A binder for this site on a GNAT family acetyltransferase from Paenibacillus must accommodate a largely polar surface, where acidic side chains lie among amides, histidines, a lysine and a few hydrophobic groups. Covering polar groups strips them of water, a cost that hydrogen bonds, salt bridges and close packing have to repay. All structures and binding outcomes here are computed rather than measured.

Target sequence: MQKLLFTKGYRDHDKLRASFFELAANTFGIHFEEWYQQGCWGEGYVPFSYVDGDQVVANVSVNLLELIIHGEKYKAIQIGTVMTHPDYR

Starting antibody Fv: VH: EVQLVESGGGLIQPGGSLRLSCSASEFTFSGNYMTWVRQAPGKGLEWVSIIRGGINAKYADSVKGRFSISRDDSRNTLYLQMNSLRAEDTAVYYCARLDSPYGSDSSDEGLDIWGQGTMVTVSS VL: QSALTQPPSASGSPGQSVTISCTGTRSDVSFGYFISWYQQHPGKAPKLIISENSKRPSGVPARFSGSKSGNRASLTVSGLQTEDEADYYCSSFSYSLLKEVFGTGTKVTVL

Predicted starting complex, target first:
Amino acid sequence: MQKLLFTKGYRDHDKLRASFFELAANTFGIHFEEWYQQGCWGEGYVPFSYVDGDQVVANVSVNLLELIIHGEKYKAIQIGTVMTHPDYR
Amino acid sequence: EVQLVESGGGLIQPGGSLRLSCSASEFTFSGNYMTWVRQAPGKGLEWVSIIRGGINAKYADSVKGRFSISRDDSRNTLYLQMNSLRAEDTAVYYCARLDSPYGSDSSDEGLDIWGQGTMVTVSS
Amino acid sequence: QSALTQPPSASGSPGQSVTISCTGTRSDVSFGYFISWYQQHPGKAPKLIISENSKRPSGVPARFSGSKSGNRASLTVSGLQTEDEADYYCSSFSYSLLKEVFGTGTKVTVL
Repeated sequence: MQKLLFTKGYRDHDKLRASFFELAANTFGIHFEEWYQQGCWGEGYVPFSYVDGDQVVANVSVNLLELIIHGEKYKAIQIGTVMTHPDYR
Repeated sequence: EVQLVESGGGLIQPGGSLRLSCSASEFTFSGNYMTWVRQAPGKGLEWVSIIRGGINAKYADSVKGRFSISRDDSRNTLYLQMNSLRAEDTAVYYCARLDSPYGSDSSDEGLDIWGQGTMVTVSS
Repeated sequence: QSALTQPPSASGSPGQSVTISCTGTRSDVSFGYFISWYQQHPGKAPKLIISENSKRPSGVPARFSGSKSGNRASLTVSGLQTEDEADYYCSSFSYSLLKEVFGTGTKVTVL
């Protein structure tokens, strides 16, 4: 078993970002590159991953949201982008 | 000057085995992905195999189970063990470095250093 | 693995521009985010001329430029010179899969 490293918030790390987007595309058919180029990966979106070198092998992302319920504002956390690389299952 | 030099090519009969070597000078493999790429006469480039570290290897479907990539970082040498050779394996075999800079600021991603190639001919 | 599709040939006169396309066989999944381009003169090893879709490695003339949109990448050679006559290959590398796919190759002829 190879050692996996825990990492997070690698928006500006080109290789890990590419691995993340490719895994998401292969897992869900979701294509994050346009979303990223439009600046949509902001401070509120944080992937938490195990990585093997430059490969993202497992991920859970957190989205920080603001909900409006009956005119009142509430902070919420959404869990998303839950995926595991097929070679590491 | 940074160089890769392949050796070990030659003429072999179908079903035979060859071991290719690729020696680096003026740089160490440390941290870099090393690859084998082949080109059949008059044909295009075909990716064969890649290795990161001593045990993390991937192969093209056409060679999986027959070829084995390895590297010896203490000798600065990459190897390709080719077994059960077939006529369609006839090609020039290049070793190449995939540039893998930690941090993306100053590095070009791609096969930035290539050897001159070694010819493998599989024929009766 | 499927090769990336390139036109088999392209030509131009000295000083003109030539553009070579590179297209994946699946538009959304297997065409990687990083496309590289290689130049190969007869009897020589390939040489990296474009990395990361559009970056030129040190020593590559500014007349070489690359772009990518969706599942299509392009290499443009402007101000064509006789030494640009060569074979050109695109490639896609996947950091998730640790796999590379080359294009079918384009022979550029300078008329």

Numbering is sequential along each chain, not by an antibody scheme. Binder residues are marked heavy or light, and unmarked residues belong to the target. Each variant is made from and compared with the baseline, the best design so far.

The first variant combines light Phe34Leu and light Ser96Gly. The phenylalanine, in CDR-L1, rests against Asp14 and Ala18. The serine, in CDR-L3, lies against Ser19 and Glu22, and its backbone hydrogen-bonds to Glu22, Gln55 and His85. Predicted binding is weaker, and the starting design remains the baseline. No reliable complex emerges, so lost aromatic packing and a looser loop are only possible explanations.

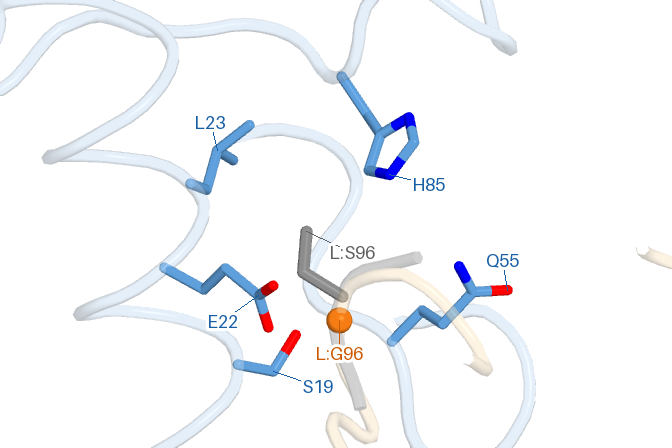
Light Ser96Gly is shown with Ser19, Glu22, Gln55 and His85, with the old side chain gray, the new residue orange and the target blue. Only one of the repeated predictions is pictured each time, with dashes for its possible hydrogen bonds; the text follows the consensus of the predictions, so the two can differ.

Heavy Ile55Arg changes a CDR-H2 residue that only grazes Gln2. The mutation is predicted to strengthen binding and enters the baseline. Arginine both lies against Gln2 and hydrogen-bonds to it, suggesting that a long hydrogen-bond donor suits this amide better than a branched hydrocarbon does.

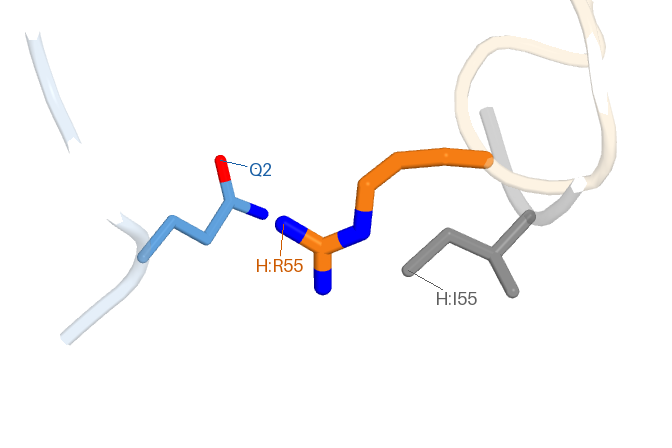
Heavy Ile55Arg is shown beside Gln2.

In CDR-H3, heavy Ser100Arg replaces a serine that hydrogen-bonds to Lys15. Predicted binding is essentially unchanged, and the serine stays. Arginine makes only marginal contact with the like-charged lysine. Heavy Arg52 gains contacts with Gln2 and Asp52 while heavy Arg55 loses its packing against Gln2, so gains and losses may cancel.

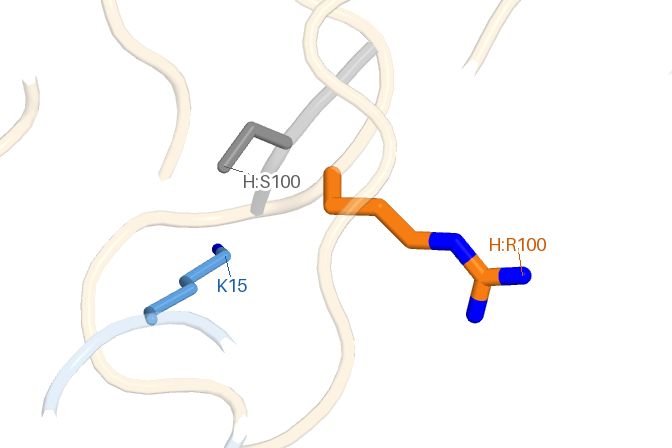
Heavy Ser100Arg is shown beside Lys15.

Heavy Tyr102Phe removes the hydroxyl from a CDR-H3 ring resting on Gly53. The baseline stands, as predicted binding is comparable. Phenylalanine merely brushes Lys15 and Asp54, and heavy Ser107 gains a hydrogen bond to Asp14. The hydroxyl appears dispensable.

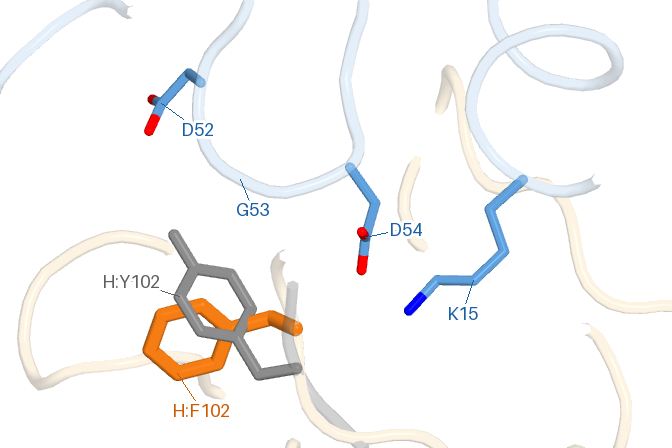
Heavy Tyr102Phe is shown with Lys15, Gly53 and Asp54.

Heavy Ser100Asp is paired with light Phe34Gly, altering the serine bonded to Lys15 and the ring against Asp14 and Ala18. Predicted binding is much weaker, and neither is kept. The complex cannot be modelled with confidence. Aspartate could in principle pair with the lysine, but glycine removes a whole ring from the helix surface; the two effects cannot be separated.

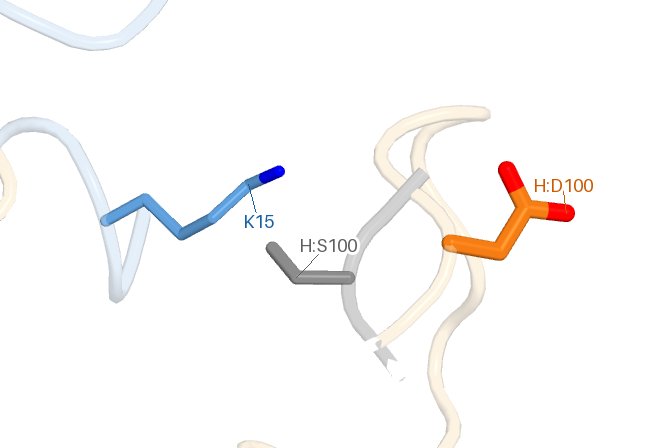
Heavy Ser100Asp is shown near Lys15, laid onto the baseline's pose.

Heavy Tyr33Arg and light Tyr33Val replace a CDR-H1 tyrosine that hydrogen-bonds to Asp54 and a CDR-L1 tyrosine that contacts Ala18, Phe21 and Glu33. Together they are predicted to weaken binding greatly and are dropped. No dependable pose shows why, although valine plausibly covers less surface, and a nearby aspartate does not guarantee arginine a salt bridge.

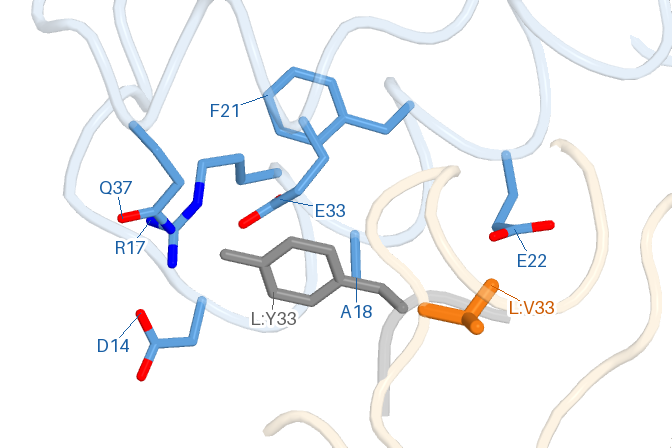
Light Tyr33Val is shown with Ala18, Phe21 and Glu33, laid onto the baseline's pose.

Light Ser96Ala removes the hydroxyl from the serine that sits against Ser19 and Glu22 and bonds through its backbone to Gln55 and His85. Predicted binding is far weaker, so serine is retained. The binder's placement becomes uncertain. The hydroxyl may support the loop's shape or suit its polar surroundings, since the backbone bonds alone do not explain the result.

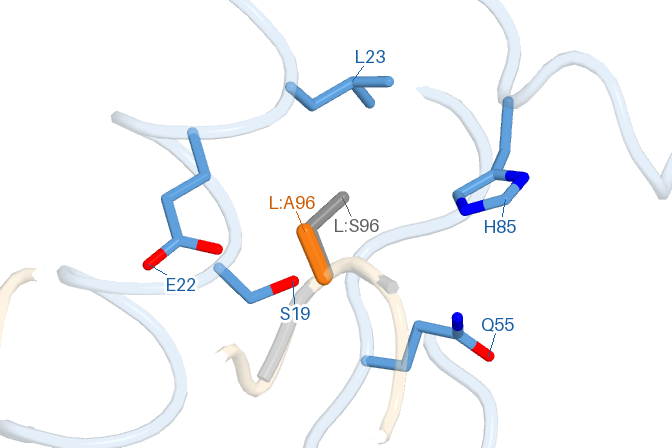
Light Ser96Ala is shown with Ser19, Glu22, Gln55 and His85.

Nearby in CDR-L3, light Ser94Gly alters a residue now in only glancing contact with Glu22. Predicted binding is stronger, and this variant becomes the baseline. Glycine is just as peripheral, but hydrogen bonds form from heavy Asn56 to Tyr88 and from light Tyr33 to Glu22, and light Phe31 meets Glu33. Light Tyr33 and light Ser96 give up some packing. Glycine's backbone freedom may let the interface resettle.

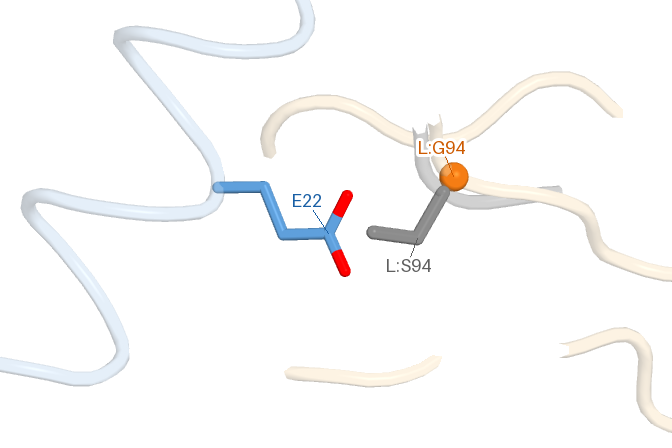
Light Ser94Gly is shown beside Glu22.

Light Phe31Tyr adds a hydroxyl to a CDR-L1 ring touching His31, Glu33 and Glu34. There is little change in predicted binding, and phenylalanine stays. Tyrosine keeps only the His31 contact, which suggests that packing against these glutamates contributes little.

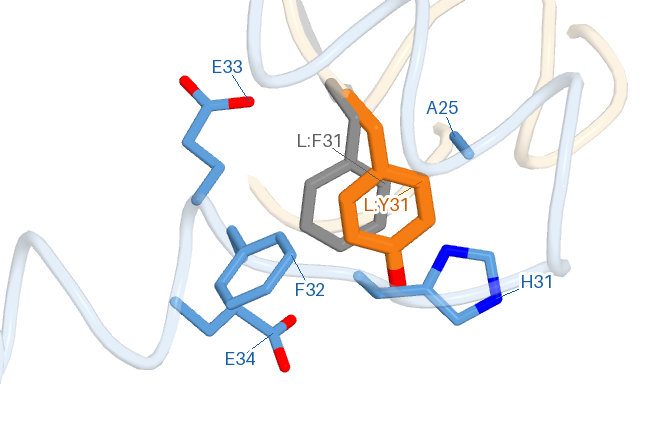
Light Phe31Tyr is shown with His31, Glu33 and Glu34.

Heavy Glu109Lys reverses a CDR-H3 charge that now scarcely reaches Lys15, while light Leu97Phe enlarges a CDR-L3 residue whose backbone bonds to Glu22. The pair is predicted to strengthen binding, and both are carried forward. The lysine has no persistent target contact, whereas the phenylalanine lies against Glu22, Asn26, His85 and Pro86. Heavy Arg52 and light Ser96 also gain packing, and heavy Tyr102 leaves Gly53. The ring's broad coverage is a plausible cause, but neither mutation is tested alone.

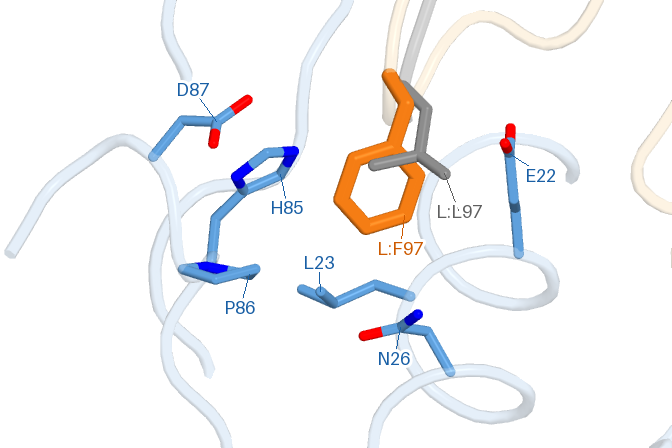
Light Leu97Phe is shown with Glu22, Asn26, His85 and Pro86.

Light Ser96Tyr puts a ring in place of the serine against Ser19 and Glu22. Predicted binding is much weaker, and the baseline holds. Tyrosine preserves the backbone hydrogen bonds and reaches Leu23, Asn26, His85 and Pro86, but leaves Ser19. Despite some gains elsewhere, CDR-H2 loses the heavy Lys58 salt bridge to Asp87, the heavy Asn56 bond to Tyr88 and the heavy Arg52 packing against Asp52. The added bulk probably shifts the binder, so more local contact need not mean a better fit.

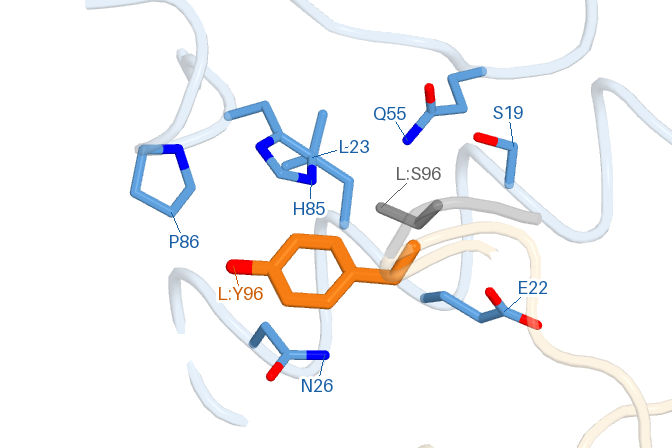
Light Ser96Tyr is shown with Glu22, Leu23, Asn26, His85 and Pro86.

Light Tyr95His alters a CDR-L3 residue that rests on Lys15 and Asp54 and bonds through its backbone to Glu22. It is predicted to weaken binding and is set aside. Histidine keeps Lys15 and the backbone bond but trades Asp54 for Ala18 and Ser19, and heavy Asn56 loses its bond to Tyr88. The smaller ring may be unable to span the gap between helix and loop.

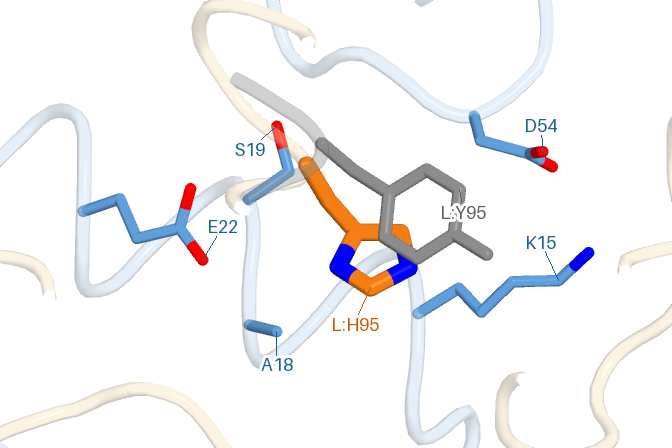
Light Tyr95His is shown with Lys15, Ala18, Ser19, Glu22 and Asp54.

Heavy Pro101Ile, at a CDR-H3 position whose backbone bonds to Lys15, is combined with light Ser96Tyr at the serine against Ser19 and Glu22. Predicted binding is far weaker, and both are discarded. Isoleucine keeps the backbone bond, while tyrosine again reaches Leu23 and Asn26 and CDR-H2 loses contacts with Asp52 and Tyr88. The tyrosine could account for the outcome by itself, leaving the isoleucine's effect unknown.

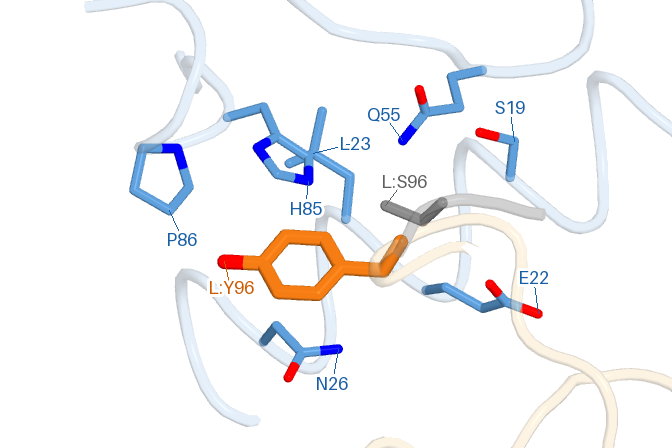
Light Ser96Tyr is shown among Ser19, Glu22, Leu23, Asn26 and His85.

Heavy Arg52Asn shortens a CDR-H2 residue that engages Asp52 through a salt bridge, packing and a hydrogen bond to the target backbone. Predicted binding stays about level, and arginine is kept. Asparagine makes no lasting target contact, but light Lys68 forms a salt bridge with Glu33 and packing appears at Gly53 and Ser19. These gains may offset the loss.

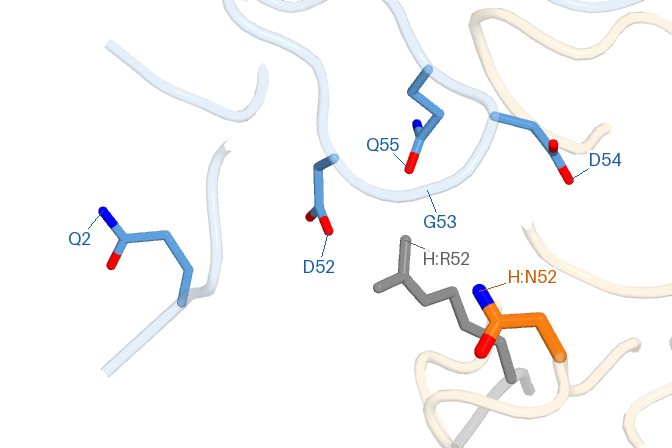
Heavy Arg52Asn is shown with Gln2, Asp52 and Gln55.

Heavy Arg52Tyr with light Ser96Tyr replaces both the partner of Asp52 and the serine against Ser19 and Glu22. The combination is predicted to weaken binding sharply and is not adopted. Heavy Tyr52 hydrogen-bonds to Asp52 and Gln55, but light Tyr33, light Tyr95 and light Tyr96 all lack the baseline's hydrogen bonds to Glu22. Bulk at light position 96 is again the likely difficulty.

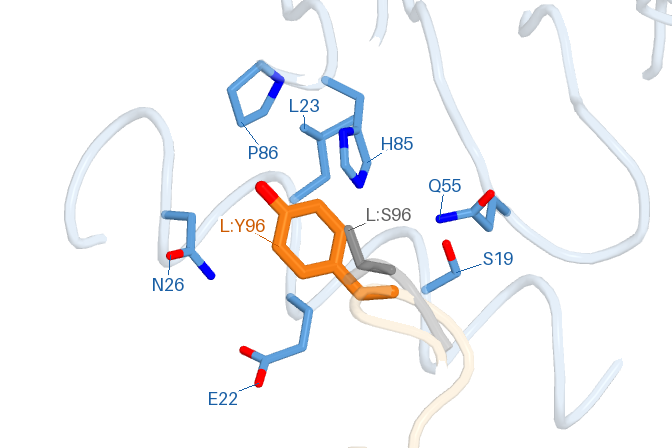
Light Ser96Tyr is shown with Glu22, Leu23, Asn26, Gln55 and His85.

Light Ser96Lys places a long cation where serine meets Ser19 and Glu22. Predicted binding is much weaker, leaving the baseline unchanged. No trustworthy pose results, but a lack of room may outweigh any attraction to Glu22.

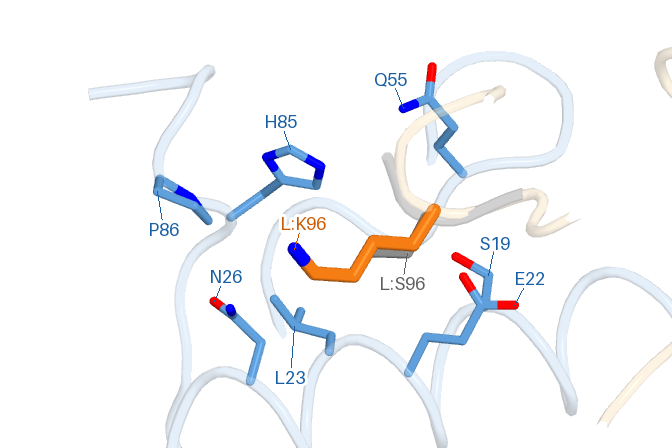
Light Ser96Lys is shown with Ser19, Glu22, Gln55 and His85.

Heavy Tyr102Arg and light Ser96Arg replace a tyrosine now skimming Lys15 and Asp54 and the serine against Ser19 and Glu22. Far weaker binding is predicted, and neither is retained. The contacts cannot be assigned reliably. Crowding at light position 96 would fit the tyrosine and lysine results, although the heavy mutation may contribute.

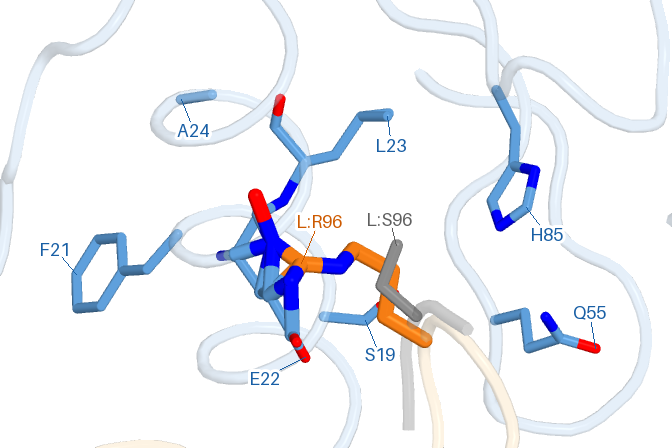
Light Ser96Arg is shown with Ser19, Glu22, Leu23, Gln55 and His85.

The best design overall carries heavy Ile55Arg, heavy Glu109Lys, light Ser94Gly and light Leu97Phe. Its predicted binding is much stronger than that of the starting design, and its interface is modelled with moderate confidence.

Final sequence: VH: EVQLVESGGGLIQPGGSLRLSCSASEFTFSGNYMTWVRQAPGKGLEWVSIIRGGRNAKYADSVKGRFSISRDDSRNTLYLQMNSLRAEDTAVYYCARLDSPYGSDSSDKGLDIWGQGTMVTVSS VL: QSALTQPPSASGSPGQSVTISCTGTRSDVSFGYFISWYQQHPGKAPKLIISENSKRPSGVPARFSGSKSGNRASLTVSGLQTEDEADYYCSSFGYSFLKEVFGTGTKVTVL

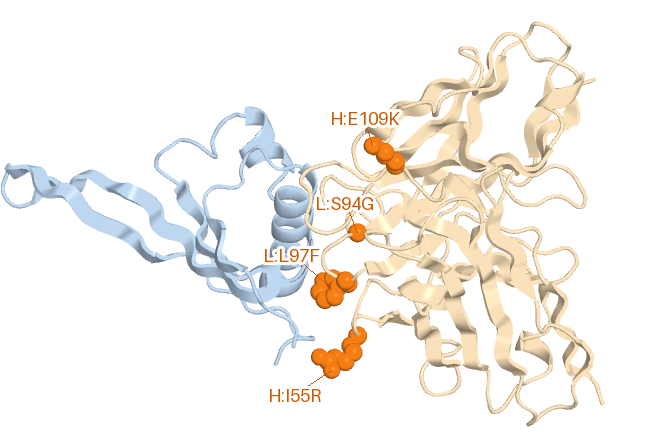
The final complex is shown with the target pale blue, the binder pale orange and side chains that differ from the start as orange spheres.

The predictions favor a binder anchored by CDR-L3, with backbone hydrogen bonds to Glu22, Gln55 and His85. Serine at light position 96 is the clearest preference: alanine, tyrosine and lysine each greatly weaken predicted binding, suggesting a need for both small size and a hydroxyl. Glycine and arginine there also fare poorly, though each is tested only in a pair. Around it, the models favor light Gly94 for apparent flexibility, light Tyr95 across Lys15 and Asp54, and light Phe97 against His85 and Pro86, the last assessed only alongside heavy Lys109.

The heavy chain supplies mostly polar partners, with heavy Tyr33 at Asp54, heavy Asn56 at Gln2, Asp52 and Tyr88, and heavy Lys58 at Asp87. Arginine is favored over isoleucine at heavy position 55, although its Gln2 contact is not evident in the final model. Heavy positions 52, 100 and 102 and light position 31 each tolerate a substitution without benefit. Besides replacing light Ser96 or shrinking light Tyr95, the predictions discourage removing the rings of heavy Tyr33, light Tyr33 and light Phe34, a caution that rests on paired mutations alone.